The target was the bacterial addiction module toxin RelE.

Target sequence: MGRSNQKHNDAGKSLKEWNRIVKQAVWSLPQDILQDFPRAKILNGERARFTIKGNSYRLVAKINFRDQVVEVRVVGTHAEYDRIDALTI

Starting nanobody (VHH), numbered sequentially along the chain: QLQLVESGGGLVQAGGSMRLSCAASGSISNLVMGWHRQAPGKQRELVAAIDFLFTFYDDSVKGRFTISRDNTKNTVYLQMNSLKVEDTAVYYCARDVLQIGGSSYYWGQGTQVTVSS

In silico complex, binder last:
Amino acid sequence: MGRSNQKHNDAGKSLKEWNRIVKQAVWSLPQDILQDFPRAKILNGERARFTIKGNSYRLVAKINFRDQVVEVRVVGTHAEYDRIDALTI
Amino acid sequence: QLQLVESGGGLVQAGGSMRLSCAASGSISNLVMGWHRQAPGKQRELVAAIDFLFTFYDDSVKGRFTISRDNTKNTVYLQMNSLKVEDTAVYYCARDVLQIGGSSYYWGQGTQVTVSS
């Protein structure tokens, strides 16, 4: 890993694992996410929040179940997430 | 469909610097973007990637290349310093499209970088 953003380097392995699980997932409905990520929070019909590396980071994704596309909208530490939650992601 | 157009390549002497640009037709702020390269007779290889909080670099370019983005211009950059003849390749901008049960890439057309000694 290059020296461009070392403050979040420790999340990289967990993000790769998150990505791997998504790439092997079978989700037709928001609740199906919980089969693979039991501690995820379904925010609405198209958005879910995940925890990364225990509870250190939060990831919000927008999921288009019809097109089966996953868009990561934000990844941040707990503190960073709290600051951006009010801005609508 | 997001379109990616690379520019900024050309001929440069070893030890020199060059900045590549990748203009996207739409927002890239929430996308995983990357630069790959393909030298003659070699497979395309990931050089650098940028997501929301992280950058990644292949070991061969660490300390010499910097990936960045300007979300107001929907553009990704690759600043290349201390160039070596071994960096000669066609450089491609890419978007990694994450899918449930898979992934795909959108590729630009590529820009040639030639490093002469």
């Amino acid at each position: 890993m290059g020296r461009s953003n070392q403050k979040h380097n420790d999340a990289g392995k967990s993000l790769k694992e998150w990505n791997r699980i998504v790439k092997q997932a079978v989700w037709s409905l928001p609740q199906d996410i919980l089969q693979d990520f039991p501690r995820a929070k379904i925010l609405n019909g198209e958005r879910a929040r995940f925890t990364i590396k225990g509870n250190s980071y939060r990831l919000v994704a927008k999921i288009n179940f019809r097109d089966q596309v996953v868009e990561v909208r934000v990844v941040g530490t707990h503190a960073e997430y709290d600051r951006i939650d009010a801005l609508t992601i | 469909q997001l379109q990616l157009v690379e520019s900024g390549g050309g001929l440069v002497q070893a030890g020199g610097s060059m900045r590549l640009s990748c203009a996207a037709s739409g927002s890239i702020s929430n996308l995983v973007m990357g630069w790959h390269r393909q030298a003659p007779g070699k497979q395309r290889e990931l050089v650098a990637a940028i997501d929301f909080l992280f950058t990644f670099y292949d070991d061969s370019v660490k300390g010499r290349f910097t990936i960045s983005r300007d979300n107001t211009k929907n553009t990704v950059y690759l600043q290349m310093n201390s160039l070596k003849v071994e960096d000669t390749a066609v450089y491609y901008c890419a978007r990694d499209v994450l899918q449930i049960g898979g992934s795909s890439y959108y590729w630009g057309q590529g820009t040639q970088v030639t490093v002469s000694s």

All structures and outcomes below were predicted by a structural model, and none was verified by measurement.

## Candidate 1: positions 54 and 55

For the binder carrying p.Phe54Trp + p.Thr55Asn, predicted association with the target was disfavored relative to the starting design. In the binder's CDR2 loop, Phe54 had rested against target helix residues His8 and Leu15, while Thr55 had no stable contact. The variant could not be placed reliably on the target. Tryptophan's larger ring may have fitted that surface poorly, but its effect could not be separated from the asparagine's. The starting sequence remained the working design.

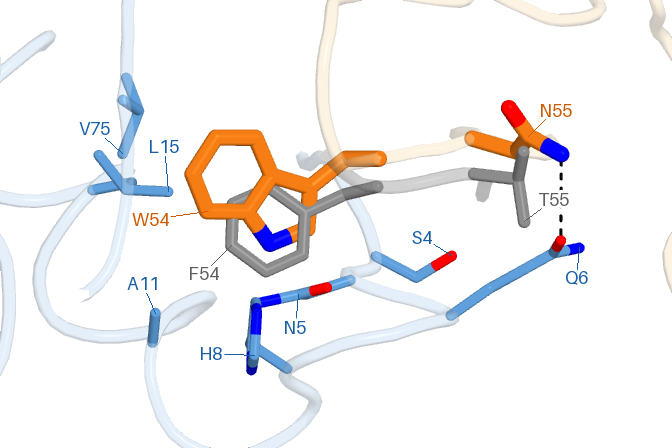
The p.Phe54Trp + p.Thr55Asn sites near target His8, Ala11, Leu15 and Val75, with old side chains gray, new ones orange and target residues blue. These views use one predicted model apiece and draw its polar contacts as dashes; the text follows the consensus of the predictions, so the two can differ.

## Candidate 2: positions 53 and 100

The p.Leu53Gly + p.Ile100Val variant's modelled grip was looser than before, and it was dropped. Binder Leu53 had contacted target Val75. In CDR3, Ile100 had nestled among target Ala25, Val26, Trp27, Phe65, Gln68 and Val70, with a backbone hydrogen bond to Gln68. Both mutations removed nonpolar surface, a plausible cost, although no dependable pose emerged to show what was lost.

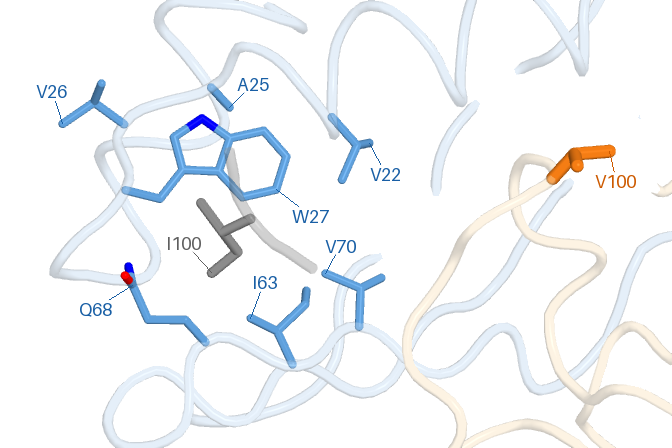
The p.Ile100Val mutation overlaid on the earlier pose, among target Ala25, Val26, Trp27 and Val70.

## Candidate 3: positions 52 and 53

Here p.Phe52Ile + p.Leu53Glu was examined, and predicted binding was diminished. In CDR2, Phe52 had covered target strand residues Val72 and Val75, with Leu53 also against Val75. Removing an aromatic ring and adding a charge beside these valines could each have been unfavorable, but the new complex was too uncertain to tell. Neither mutation was kept.

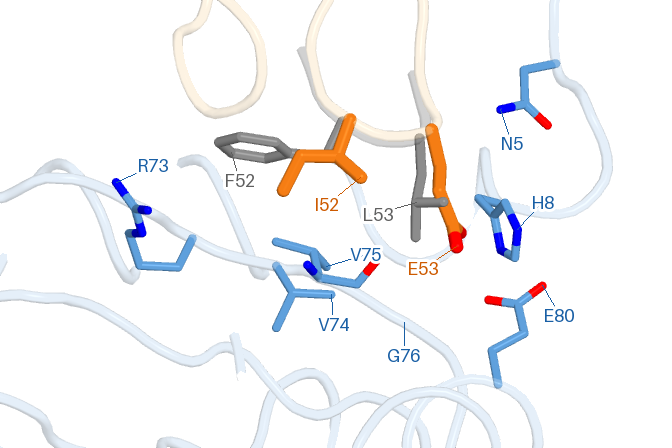
The p.Phe52Ile + p.Leu53Glu pair overlaid on the earlier pose, near target His8, Arg73, Val74 and Val75.

## Candidate 4: position 57

With p.Tyr57Ser, computed association was favored over the working design. Neither tyrosine nor serine at this CDR2 position contacted the target consistently. Elsewhere, binder Phe56 gained packing against target Lys16, and binder Asp96 formed a salt bridge with target Lys23. The benefit therefore seemed indirect, perhaps because a smaller side chain let the binder settle differently. This variant became the working design.

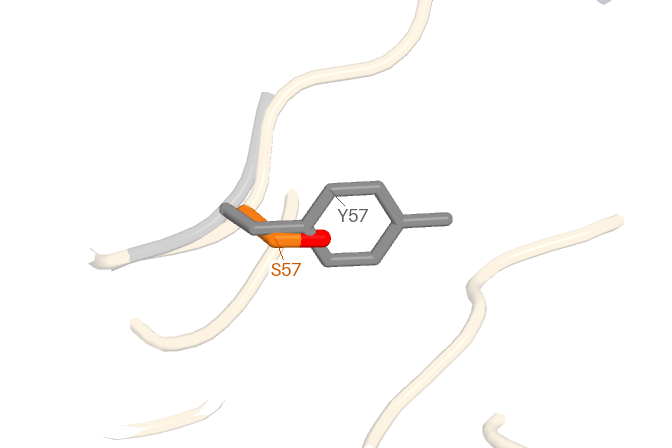
The p.Tyr57Ser site with the old binder overlaid on the new pose and no target residue close enough to draw.

## Candidate 5: positions 49 and 53

The p.Ala49Arg + p.Leu53Asn variant's predicted grip was about the same as before. Binder Ala49 in CDR2 had lacked a steady partner, and arginine only grazed target Lys16, a like charge. Leu53 by now merely brushed target Gln6 and His8, and asparagine made no lasting contact. The pose shifted, but trading marginal contacts apparently mattered little, and the working design stayed unchanged.

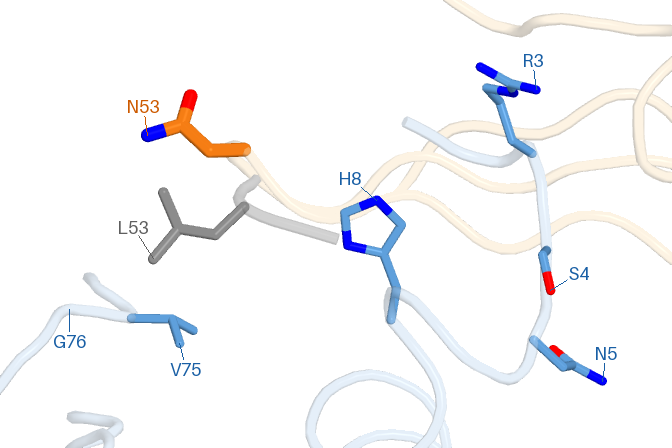
The p.Leu53Asn site with target Asn5, His8, Val75 and Gly76.

## Candidate 6: positions 31 and 52

Next came p.Leu31Phe + p.Phe52Val, which greatly diminished predicted binding and was discarded. Leu31 in CDR1 had made no persistent contact, whereas binder Phe52 had lain against target Val74 and Val75. The model found no convincing placement for the variant. As in candidate 3, a smaller branched residue may have failed to replace the ring, though neither candidate changed position 52 alone.

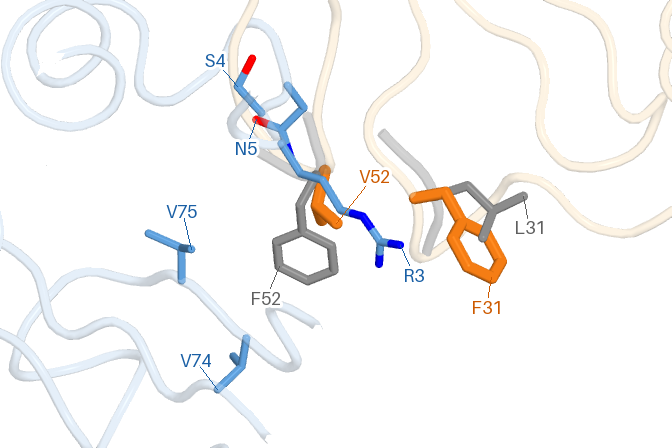
The p.Leu31Phe + p.Phe52Val pair overlaid on the earlier pose, with target Arg3, Asn5, Val74 and Val75.

## Candidate 7: positions 31 and 96

For the binder carrying p.Leu31Val + p.Asp96Arg, modelled association was strongly disfavored relative to the working design, which was retained. Binder Leu31 had no steady contact to lose, but Asp96 in CDR3 had paired with target Lys23. Arginine would turn that attraction into repulsion. This seemed the likelier cause, although the mutations came together and the resulting pose was unreliable.

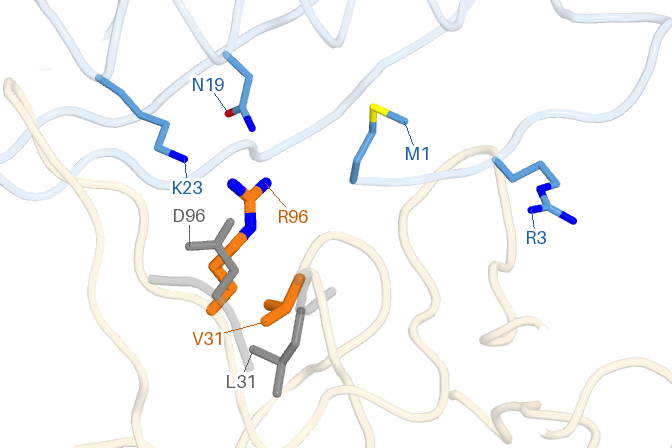
The p.Leu31Val + p.Asp96Arg sites with target Met1, Arg3, Asn19 and Lys23.

## Candidate 8: positions 53 and 102

The p.Leu53Gly + p.Gly102Tyr variant's computed grip was far looser than before, so it was set aside. Binder Leu53 had only skimmed target Gln6 and His8, while Gly102 in CDR3 had bonded backbone to backbone with target Lys23. No trustworthy pose remained. Tyrosine may have obstructed that close approach, and glycine at 53 may also have made CDR2 too flexible.

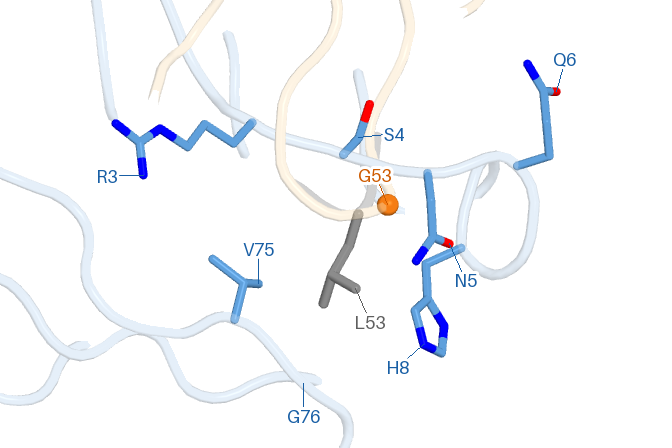
The p.Leu53Gly mutation overlaid on the earlier pose, near target Gln6, His8 and Val75.

## Candidate 9: positions 53 and 96

Here p.Leu53Glu + p.Asp96Glu was examined, and predicted binding was greatly enhanced. Binder Glu53 packed against target Lys7, replacing leucine's faint contacts with Gln6 and His8, and binder Glu96 preserved the salt bridge to target Lys23. Binder Val97 gained contact with target Val69, while binder Ser103 lost its packing against Lys23.

An acid plausibly suited the neighborhood of Lys7, and glutamate's extra reach may have eased the salt bridge at 96. Neither could take sole credit, particularly since Glu53 had also appeared in the unfavorable candidate 3. Both entered the working design.

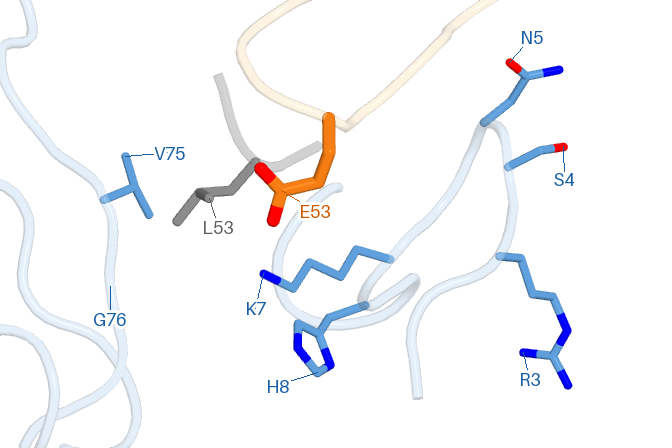
The p.Leu53Glu site with target Arg3, Lys7, His8 and Val75.

## Candidate 10: positions 55 and 101

With p.Thr55Tyr + p.Gly101Trp, expected association was strongly disfavored relative to the working design. Binder Thr55 had lightly touched target Asn5 and Gln6, while Gly101 in CDR3 had hydrogen bonded to the backbones of target Val22 and Ala25. Such close backbone pairing probably left little room for tryptophan, although the variant's placement was too uncertain to confirm a clash. The pair was rejected.

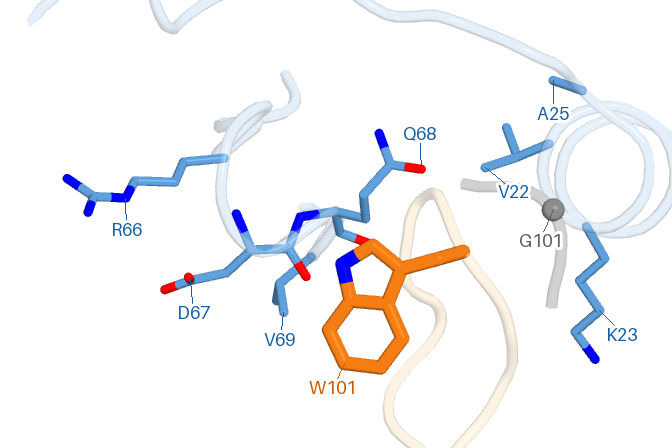
The p.Gly101Trp mutation overlaid on the earlier pose, beside target Val22, Lys23, Ala25 and Gln68.

## Candidate 11: positions 31 and 99

The p.Leu31Tyr + p.Gln99Tyr variant's predicted grip was tighter than before. Where binder Leu31 had lacked a partner, tyrosine hydrogen bonded to target Glu71. In CDR3, Tyr99 kept glutamine's contact with target Gln68 and extended onto Val69. Binder Glu53 and Ser103 gained packing against target His8 and Lys23, respectively, while binder Val97 lost Val69. Tyrosine offers both a hydroxyl and a broad ring, which may have suited this partly polar, partly nonpolar strand. Both mutations were carried forward.

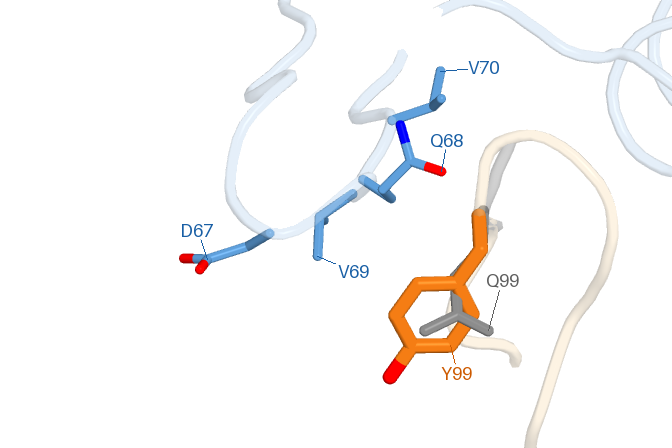
The p.Gln99Tyr site alongside target Asp67, Gln68, Val69 and Val70.

## Candidate 12: positions 31 and 54

Next, p.Tyr31Arg + p.Phe54Tyr sharply diminished modelled binding and was not kept. Binder Arg31 replaced the hydrogen bond to target Glu71 with a salt bridge. At binder position 54, tyrosine retained target Ala11, Leu15 and Val75, exchanged His8 and Gly12 for Lys7 and the target's Tyr57, and hydrogen bonded to the Val75 backbone. Binder Asn30 lost its bond to the backbone of target Val72.

These contacts did not readily explain so large a drop. The new polar groups may have cost more to strip of water than their interactions repaid.

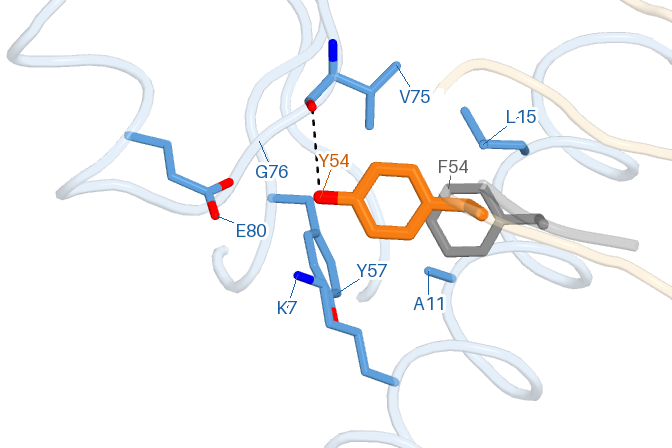
The p.Phe54Tyr site among target Lys7, Ala11, Leu15, Tyr57 and Val75.

## Candidate 13: positions 99 and 101

For the binder carrying p.Tyr99Asp + p.Gly101Tyr, predicted association was heavily disfavored, and the working design stood. Binder Tyr99 had lain against target Gln68 and Val69, and Gly101 had paired with the backbones of target Val22 and Ala25. The variant had no well-defined pose. Losing the ring at 99 and crowding the loop at 101 could both have contributed.

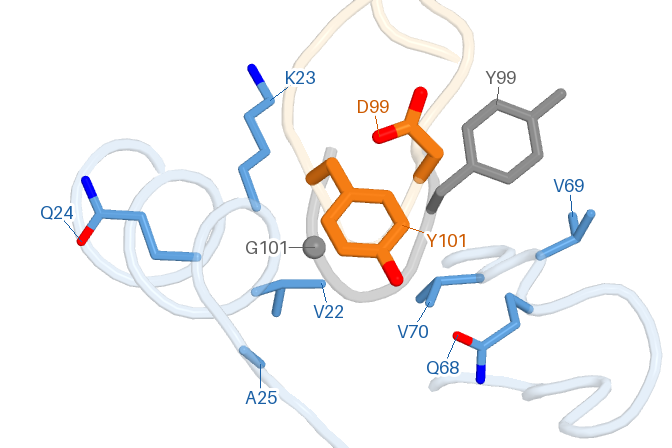
The p.Tyr99Asp + p.Gly101Tyr pair overlaid on the earlier pose, with target Val22, Ala25, Gln68 and Val69.

## Candidate 14: position 101

The p.Gly101Phe variant's modelled grip was much looser than before, and it was discarded. Glycine's backbone bonds to target Val22 and Ala25 gave way to a complex that could not be modelled with confidence. This mutation isolated position 101, supporting the inference that an aromatic side chain there could have been enough to undermine candidates 10 and 13.

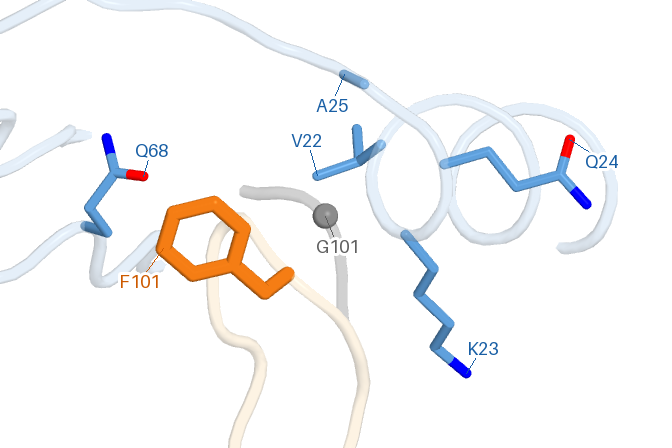
The p.Gly101Phe mutation overlaid on the earlier pose, near target Val22, Lys23, Gln24 and Ala25.

## Candidate 15: positions 54 and 96

Here p.Phe54Gly + p.Glu96Leu was examined, and computed binding was severely diminished. Binder Phe54 had sat against target His8, Ala11, Gly12, Leu15 and Val75, while Glu96 had paired with target Lys23. Glycine could not fill the ring's space, nor could leucine form a salt bridge. Either loss might have explained the lack of a credible pose, and neither mutation was adopted.

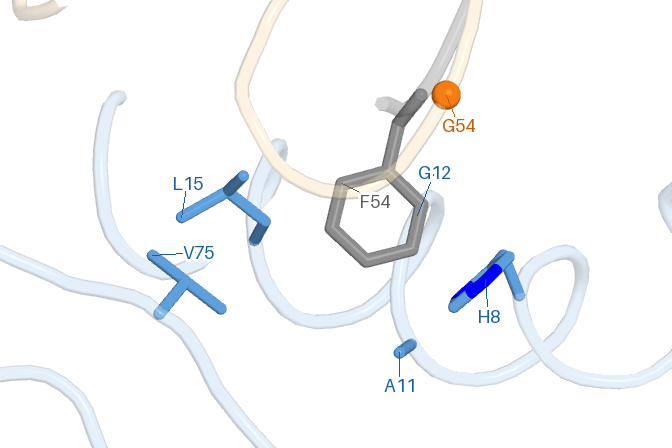
The p.Phe54Gly mutation overlaid on the earlier pose, with target His8, Ala11, Gly12, Leu15 and Val75.

## Candidate 16: position 51

With p.Asp51Phe, predicted association was roughly on par with the working design. Asp51 in CDR2 had contacted target Leu15 and hydrogen bonded to Asn19. Phenylalanine kept Leu15 and added target Val72, while binder Glu96 picked up a hydrogen bond to Asn19. These gains may have offset the lost aspartate bond. The working design kept Asp51.

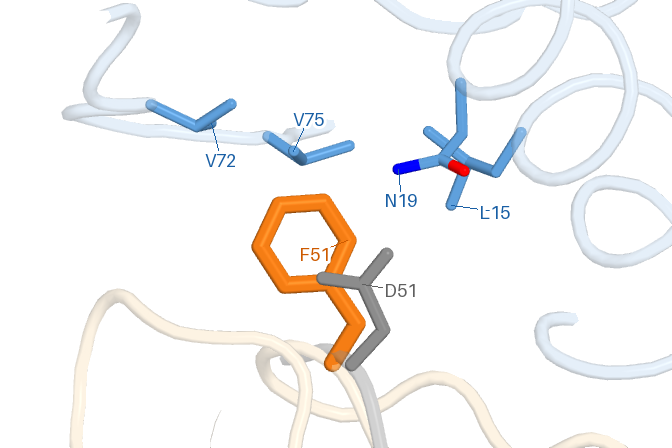
The p.Asp51Phe site with target Leu15, Asn19, Val72 and Val75.

## Candidate 17: positions 100 and 101

The p.Ile100Leu + p.Gly101Ser variant's expected grip was far looser than before. Binder Leu100 retained target Trp27, Ile63 and Gln68, including the backbone bond, and gained Val70, but lost Ala25, Val26 and Phe65. Binder Ser101 kept glycine's bonds and added others to the backbones of target Lys23 and Ala25. Farther away, binder Phe54 gained target Tyr57, but binder Tyr31 lost its bond to target Glu71, and binder Glu53 its packing against target His8.

The extra hydrogen bonds apparently did not compensate for altered packing or possible loop strain. Neither mutation was kept.

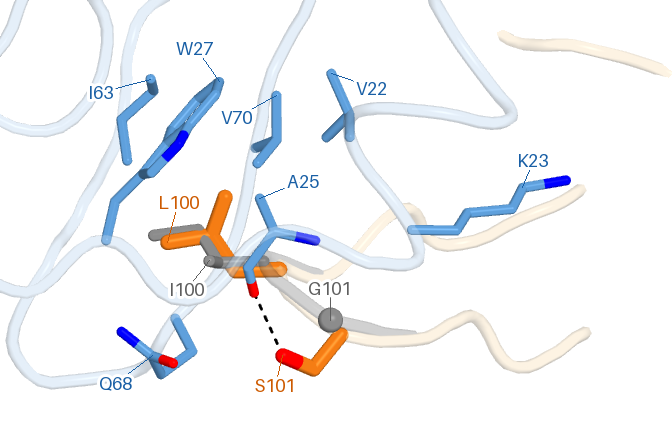
The p.Ile100Leu + p.Gly101Ser sites among target Val22, Lys23, Ala25, Trp27, Ile63 and Gln68.

## What the predictions favored

The best design was candidate 11, which carried p.Leu31Tyr + p.Leu53Glu + p.Tyr57Ser + p.Asp96Glu + p.Gln99Tyr. It was predicted to bind far better than the start, with a confidently modelled interface.

Final sequence: QLQLVESGGGLVQAGGSMRLSCAASGSISNYVMGWHRQAPGKQRELVAAIDFEFTFSDDSVKGRFTISRDNTKNTVYLQMNSLKVEDTAVYYCAREVLYIGGSSYYWGQGTQVTVSS

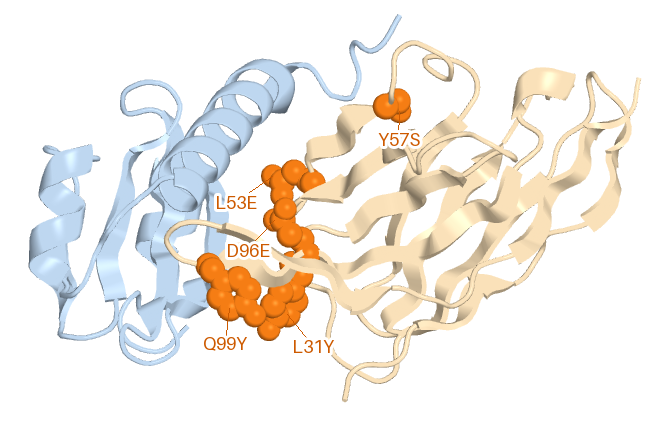
The whole final complex, with the target pale blue, the binder pale orange and side chains that differ from the start as orange spheres.

The predictions favored a CDR3 that combined hydrophobic packing with close backbone pairing. Binder Leu98 lay against target Trp18, Val22, Lys23 and Val70, Ile100 occupied the patch around target Trp27 and Phe65, and Gly101 and Gly102 bonded to the target backbone. In CDR2, the favored arrangement set Phe52 along target Val72 to Val75 and Phe54 against the helix from His8 to Leu15.

Around this core, the model preferred glutamates at binder positions 53 and 96, facing target His8 and Lys23, and tyrosines at 31 and 99 along the target strand, though each pair was supported only as a pair. Serine at binder position 57 helped without a steady contact, and position 51 accepted either aspartate or phenylalanine.

The clearest thing to avoid was an aromatic side chain at binder position 101. Paired mutations also argued against replacing Phe52, Phe54 or Ile100, even with similar residues, enlarging either Gly101 or Gly102, or removing the negative charge at 96.